Nanobody variants against a YbjN domain-containing protein

Target, YbjN domain-containing protein: MFLFGIAGTNGSFQCFADLNEDESQFIFSSICGANTPAEKKRKMLELLNAINYKLFFGNFEMNWEDGEIRFRTSISYKNLNININFIEELIMTNIITMDKSLPSIMERMFGDISIEKAIEHATKEE

Starting nanobody, numbered sequentially along the chain: QVQLQESGGGLVQAGGSLRLSCAASGSISDFFILGWYRQAPGKLRELVAAIIFDSYTLYADSVKGRFTISRDNAKNTVYLQMNSLKAEDTAVYYCNAKRLRSSSVEDYWGQGTQVTVSS

In silico complex, binder last:
């Protein structure tokens, strides 16, 4: 497991990478710096699901117990030759997606933004 | 800025061994990819071996079982142990290191070291 922090354009977050050679798996996760308050968990799940539905790679997930939000990208390469370019792409897509989504996540977490506006903010071009 | 300097290349007879070293001018502990590439005259540069997150090693099919990549973070050095060398291993060998920065990858290359395998 390899742990490090990223200072993105929209905020800072922790990342970890887990390469399990025995199971032929690579998992990369970025972790939002704030946990969802209990009273906001259902509203946050709505936003995260709406974002996920529009993504090509990876998914947001939230721990129901403590409200921690992660973005996960992963690959199983059993019986395949893994390429460094695939590893790099999984990492970069993850980091970019978390950073891009942070403003909408924070507005949903700490503000009263409607889901329609939160989705628009999270998925807008540029 | 990190500079990479390869050493240990040279002329060796087929079946012999060489150990390449890549000394970094700074810490390599936070590089997520460390690797060796090679380029023969008139050919594209190709991956030989890589370490990913200090946990995973990747080898080209042509060198599996013969070459071993390793790292020593205390010495800021990456190694390539090359055994059972063949004429087709003749190339300039380049050290590569990649480090994550925000939304970009810092990509560092050495100047290369020649390996020549005689028949």
């Amino acid at each position: 497991m390899f742990l490090f922090g990223i200072a993105g354009t929209n905020g800072s977050f922790q990342c970890f990478a887990d390469l399990n050679e025995d199971e032929s798996q690579f998992i990369f996760s970025s972790i939002c710096g704030a946990n969802t308050p209990a009273e906001k968990k259902r509203k946050m799940l709505e936003l995260l699901n709406a974002i996920n539905y529009k993504l090509f790679f990876g998914n947001f997930e939230m721990n129901w117990e403590d409200g921690e939000i992660r973005f996960r990208t992963s690959i199983s390469y059993k019986n395949l030759n893994i390429n460094i370019n695939f590893i790099e792409e999984l990492i970069m897509t993850n980091i970019i997606t978390m950073d891009k989504s942070l403003p909408s996540i924070m507005e949903r977490m700490f503000g009263d933004i409607s889901i329609e506006k939160a989705i628009e903010h999270a998925t807008k071009e540029e | 800025q990190v500079q990479l300097q390869e050493s240990g290349g040279g002329l060796v007879q087929a079946g012999g061994s060489l150990r390449l070293s890549c000394a970094a001018s700074g810490s390599i502990s936070d590089f997520f990819i460390l690797g060796w590439y090679r380029q023969a005259p008139g050919k594209l540069r190709e991956l030989v071996a890589a370490i990913i997150f200090d946990s995973y090693t990747l080898y080209a099919d042509s060198v599996k079982g013969r070459f071993t990549i390793s790292r020593d973070n205390a010495k800021n050095t990456v190694y390539l142990q090359m055994n059972s060398l063949k004429a087709e291993d003749t190339a300039v060998y380049y050290c590569n290191a990649k480090r994550l920065r925000s939304s970009s990858v810092e990509d560092y290359w050495g100047q290369g070291t020649q390996v020549t395998v005689s028949s």

All structures and binding outcomes are computed predictions about the interface, untested by experiment.

1. F53->E + S55->F, both in CDR2, was predicted to impair binding. Binder F53 had rested against target F2, A17, F26 and I91, while S55 only grazed target M1 and E21. The variant could not be placed reliably. A charge in that nonpolar patch was a plausible cause, though neither mutation was tested alone.

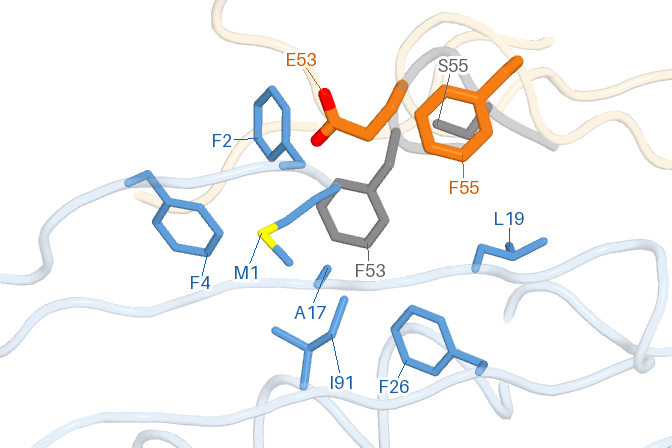
F53->E + S55->F laid onto the earlier pose near target F2, A17, F26 and I91, with old side chains gray, new ones orange and target residues blue. These views use one predicted model apiece and draw its polar contacts as dashes; the discussion ignores those that don't recur across predictions.

2. F53->W + S104->L also impaired predicted binding and left the pose uncertain. Tryptophan may have been too bulky for the patch around target F2 and F26, but the CDR3 mutation, at a serine that had brushed target M92, could have contributed.

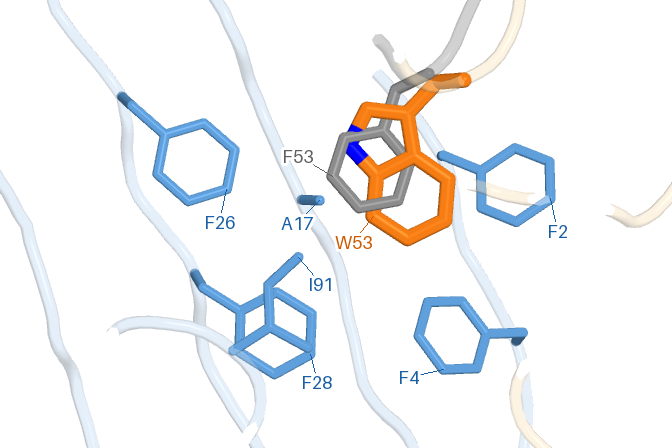
F53->W among target F2, F4, A17, F26, F28 and I91.

3. I52->R + S102->E was predicted to impair binding severely. In CDR2, I52 had lain against target I87, and in CDR3, S102 had hydrogen-bonded to the backbone of target A7. No dependable pose emerged, and either site may have been unable to accommodate a long, charged side chain.

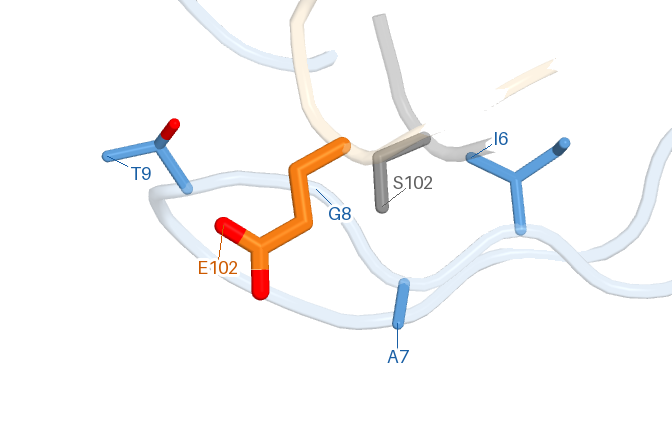
S102->E beside target I6, A7, G8 and T9.

4. Y56->I + S102->Q left predicted binding about the same. Y56 in CDR2 had touched target L19, E21, Y77 and I82, whereas isoleucine met A17 and L19. Binder Q102 lost the hydrogen bond to target A7 and only skimmed T9, suggesting that this bond was dispensable. The starting sequence remained the working design.

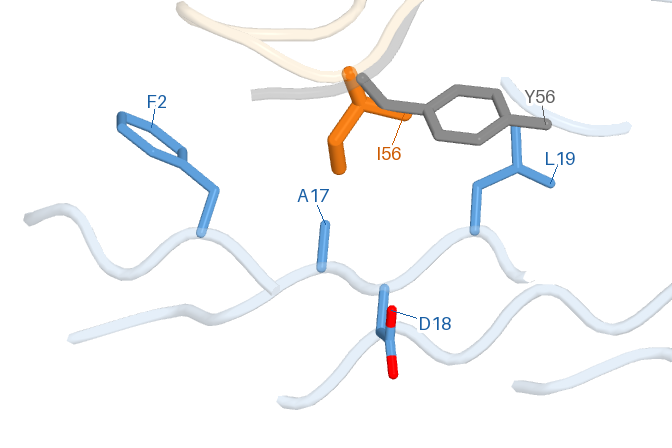
Y56->I near target F2, A17, D18 and L19, with the old binder laid onto the new pose.

5. S29->R + S104->D made little difference to predicted binding and was not kept. In CDR1, S29 had grazed target F2, and arginine found no lasting partner. Binder residue 104 stayed at the fringe of target M92. Both charges probably lay too far out to matter.

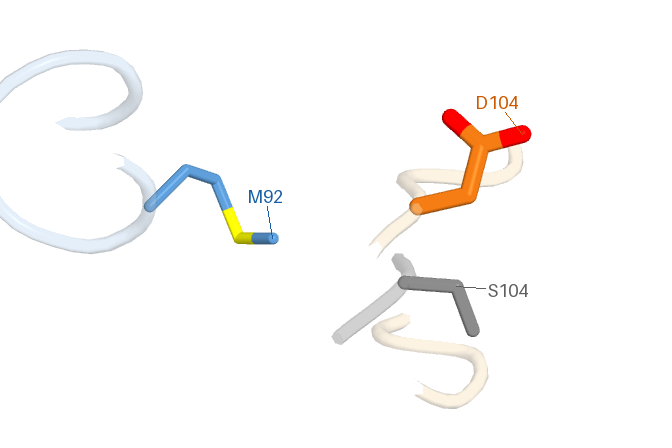
S104->D beside target M92.

6. I52->L + L100->F was predicted to improve binding and became the working design. Binder residue 52 now met target I84, having previously contacted I87. In CDR3, L100 had touched target F4 and I91, while phenylalanine spread across helical E88, I91 and M92. Binder F32 also moved from target I91 to F2 and F4. Broader coverage of the helix may have helped, but the mutations were not separated.

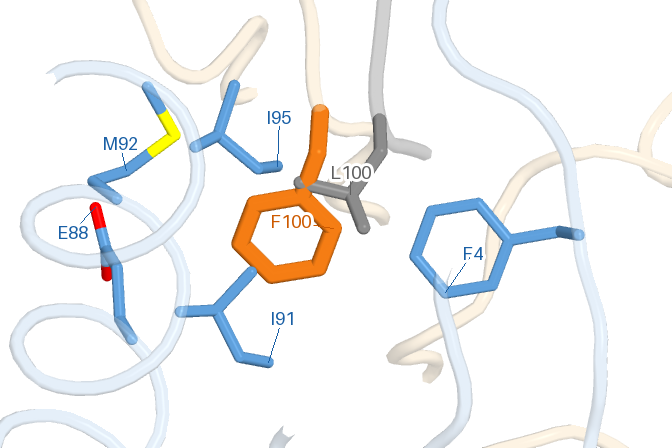
L100->F among target F4, E88, I91, M92 and I95.

7. With Y56->R + S102->G, predicted binding was greatly impaired. In the working design, Y56 had hydrogen-bonded to the backbone of target M1 and leaned on L19, while S102 made only glancing contacts. The variant had no reliable pose. Exchanging the ring for a charge, or loosening CDR3 with glycine, could have been responsible.

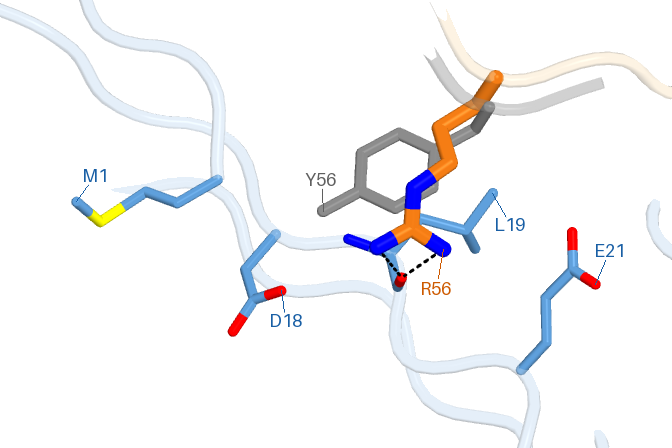
Y56->R near target M1, D18, L19 and E21.

8. S103->V, in CDR3, improved predicted binding and was carried forward. Serine had scarcely reached target M92, whereas valine settled against I95 and D99 farther along the helix. Binder S102 regained its bond to target A7, although binder D54 and V105 lost contact with target F2 and M92, respectively. The added nonpolar surface probably suited the helix.

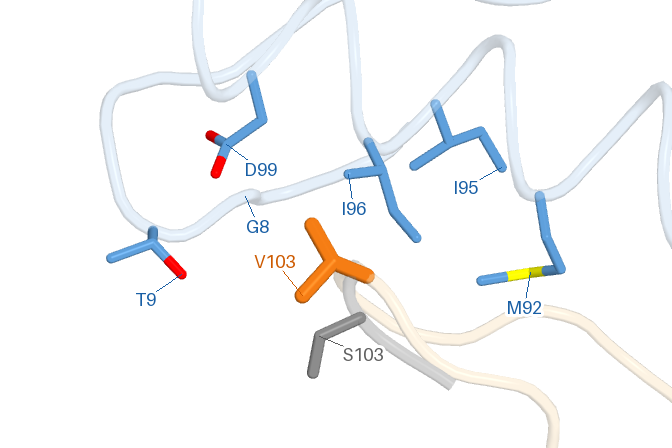
S103->V near target M92, I95, I96 and D99.

9. R101->I was predicted to leave binding essentially unchanged and was not adopted. Neither residue made a persistent target contact from this CDR3 position, consistent with the neutral result. Elsewhere, binder D54 regained target F2, and binder L52 lost a contact with target I87.

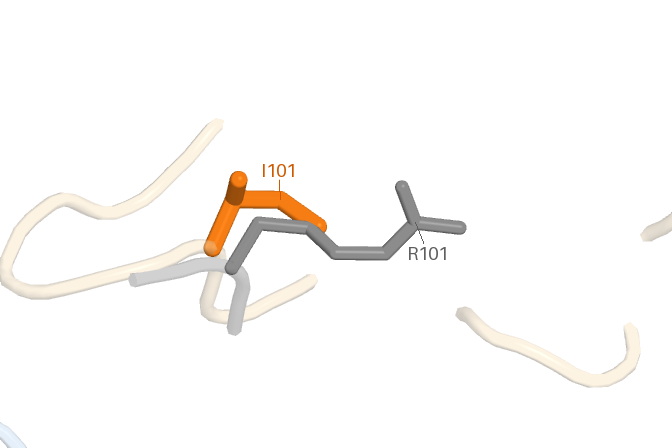
R101->I, with no target residue close enough to be drawn.

10. Y56->S + K98->T was predicted to impair binding. Serine barely reached target L19 and E21, where tyrosine had rested, and threonine in CDR3 gave up lysine's salt bridge to target E88. The binder's S102 bond to target A7 and V103 contact with target I95 also disappeared. Either shortened side chain could explain the decline, which came despite new contacts from binder F32.

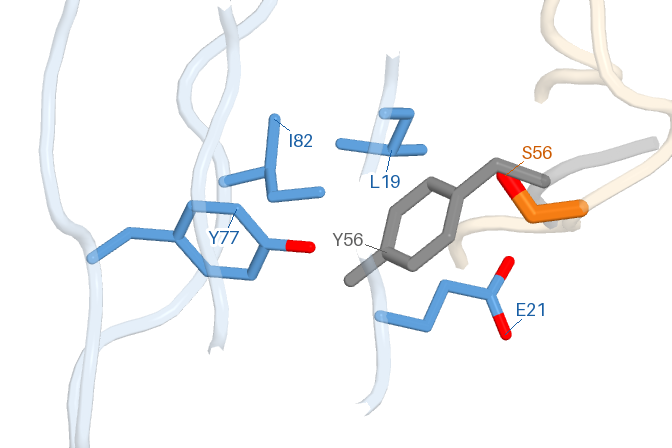
Y56->S near target L19, E21, Y77 and I82.

11. F32->L + F53->L was predicted to improve binding greatly, giving a new working design. In CDR1, L32 kept target F2 and F4. Binder L53 kept target F2, A17 and F26 but traded helical I87 and I91 for strand residues D18 and L19. Binder D54 and F100 gained target F2 and F4, respectively, while V103 lost target I95. The backbone of binder R101 replaced S102 as the hydrogen-bond partner of target A7. Together, the smaller side chains may have allowed a closer fit against the strands.

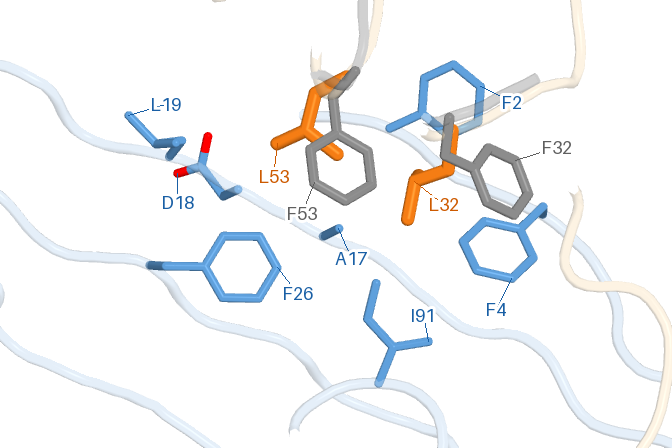
F32->L + F53->L among target F2, F4, A17, D18, L19, F26 and I91.

12. Y56->T alone sharply impaired predicted binding. Threonine still touched target L19 but lost tyrosine's hydrogen bond to that residue's backbone and its contact with E21. The pose shifted, separating binder L32, L52 and L53 from target F2, I84 and A17, respectively. Tyrosine therefore appeared to help position this working design.

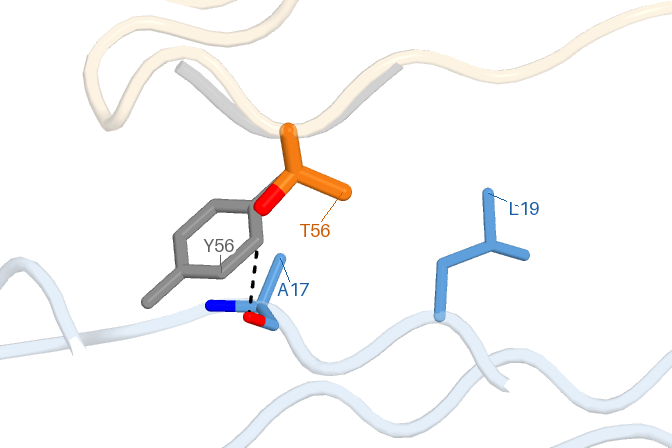
Y56->T near target A17 and L19, with the old binder laid onto the new pose.

13. Predicted binding held about level with L58->F + V105->R, which was set aside. In CDR2, F58 added target L19 and Y77 to leucine's contact with I82. In CDR3, R105 replaced marginal contacts with salt bridges to target E88 and E89 and packing against M92. Binder L52 and L53 lost target I84 and F2, respectively, possibly offsetting the gains.

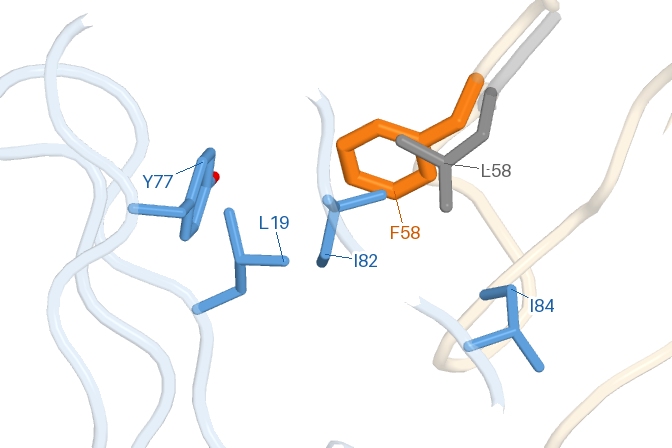
L58->F among target L19, Y77, I82 and I84.

14. L53->Y + Y56->F was predicted to impair binding. Binder Y53 kept target F2 and L19 and hydrogen-bonded to the L19 backbone, but lost A17, D18 and F26. Binder F56 no longer bonded to that backbone, although it added target Y77 and I82. A poorer fit at 53 or the missing hydroxyl at 56 may have outweighed the additions.

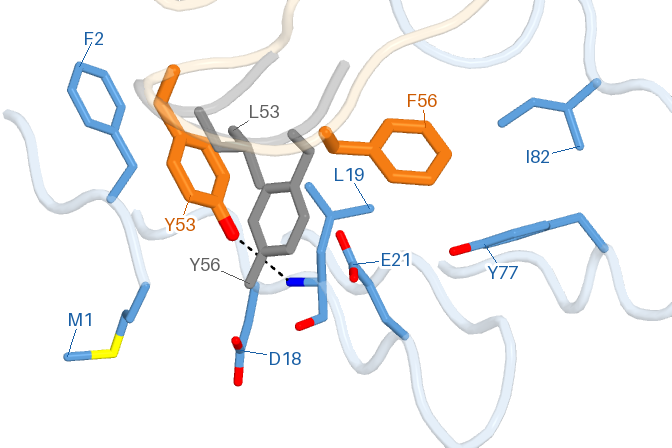
L53->Y + Y56->F near target F2, D18, L19, E21, Y77 and I82.

15. For L53->I + Y56->N, the predicted impairment of binding was large. Binder I53 touched only target F2 and F4, leaving A17, D18, L19 and F26. Binder N56 kept both its packing and its hydrogen bond with target L19 but lost E21, and binder L32 and F100 lost target F2 and F4, respectively. The hydrogen bond alone seemed insufficient, with altered branching at 53 and the missing ring at 56 both possible causes.

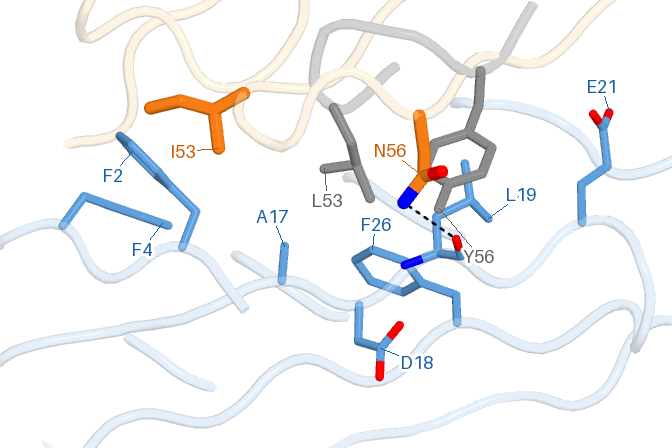
L53->I + Y56->N near target F2, F4, A17, L19, E21 and F26.

16. D54->T + S104->T had no appreciable effect on predicted binding and was not retained. In CDR2, T54 touched target F2 as aspartate had, and binder residue 104 still only brushed target M92. Binder L53 lost target F2 without evident cost.

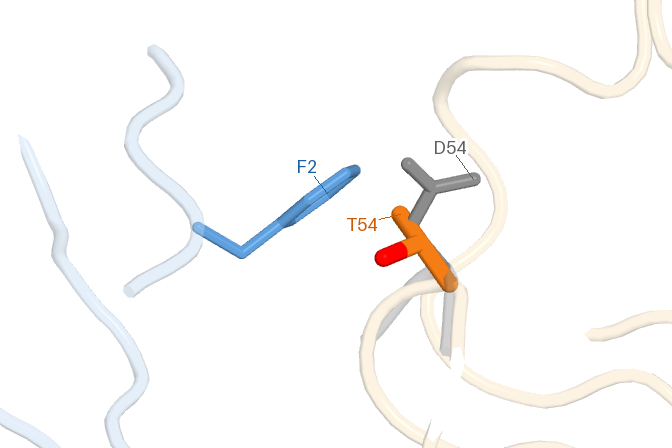
D54->T beside target F2.

The best design was variant 11, carrying F32->L + I52->L + F53->L + L100->F + S103->V. Its interface was modelled with confidence, and it was predicted to bind far better than the start.

Final sequence: QVQLQESGGGLVQAGGSLRLSCAASGSISDFLILGWYRQAPGKLRELVAAILLDSYTLYADSVKGRFTISRDNAKNTVYLQMNSLKAEDTAVYYCNAKRFRSVSVEDYWGQGTQVTVSS

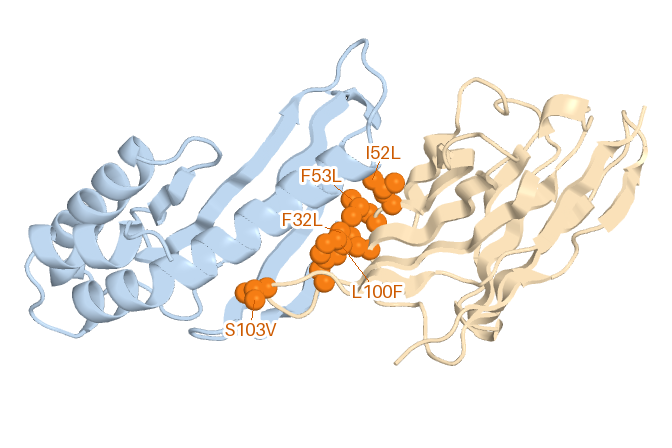
The whole final complex, with the target pale blue, the binder pale orange and side chains that differ from the start as orange spheres.

The predictions favored a mostly nonpolar binder surface spanning the target's strands and helix. On the strands, they favored leucines at binder 32 and 53, introduced together, covering target F2, F4, A17, L19 and F26. Tyrosine was preferred at binder 56, against target L19 and E21, although isoleucine was tolerated in an early paired variant.

Along the helix, the favored binder placed I33, A50 and L52 against target I84, aromatic F100 across target E88, I91 and M92, and small, nonpolar V103 near target D99. Only the valine's benefit was isolated. A salt bridge from binder K98 to target E88 and a backbone hydrogen bond from binder R101 to target A7 accompanied this packing.

The predictions disfavored threonine at binder 56. They also disfavored paired variants containing arginine at 52; glutamate, tryptophan, tyrosine or isoleucine at 53; arginine, serine, phenylalanine or asparagine at 56; or threonine at 98. Variants adding peripheral charges at binder 29, 104 or 105 brought no predicted gain, even when new salt bridges formed.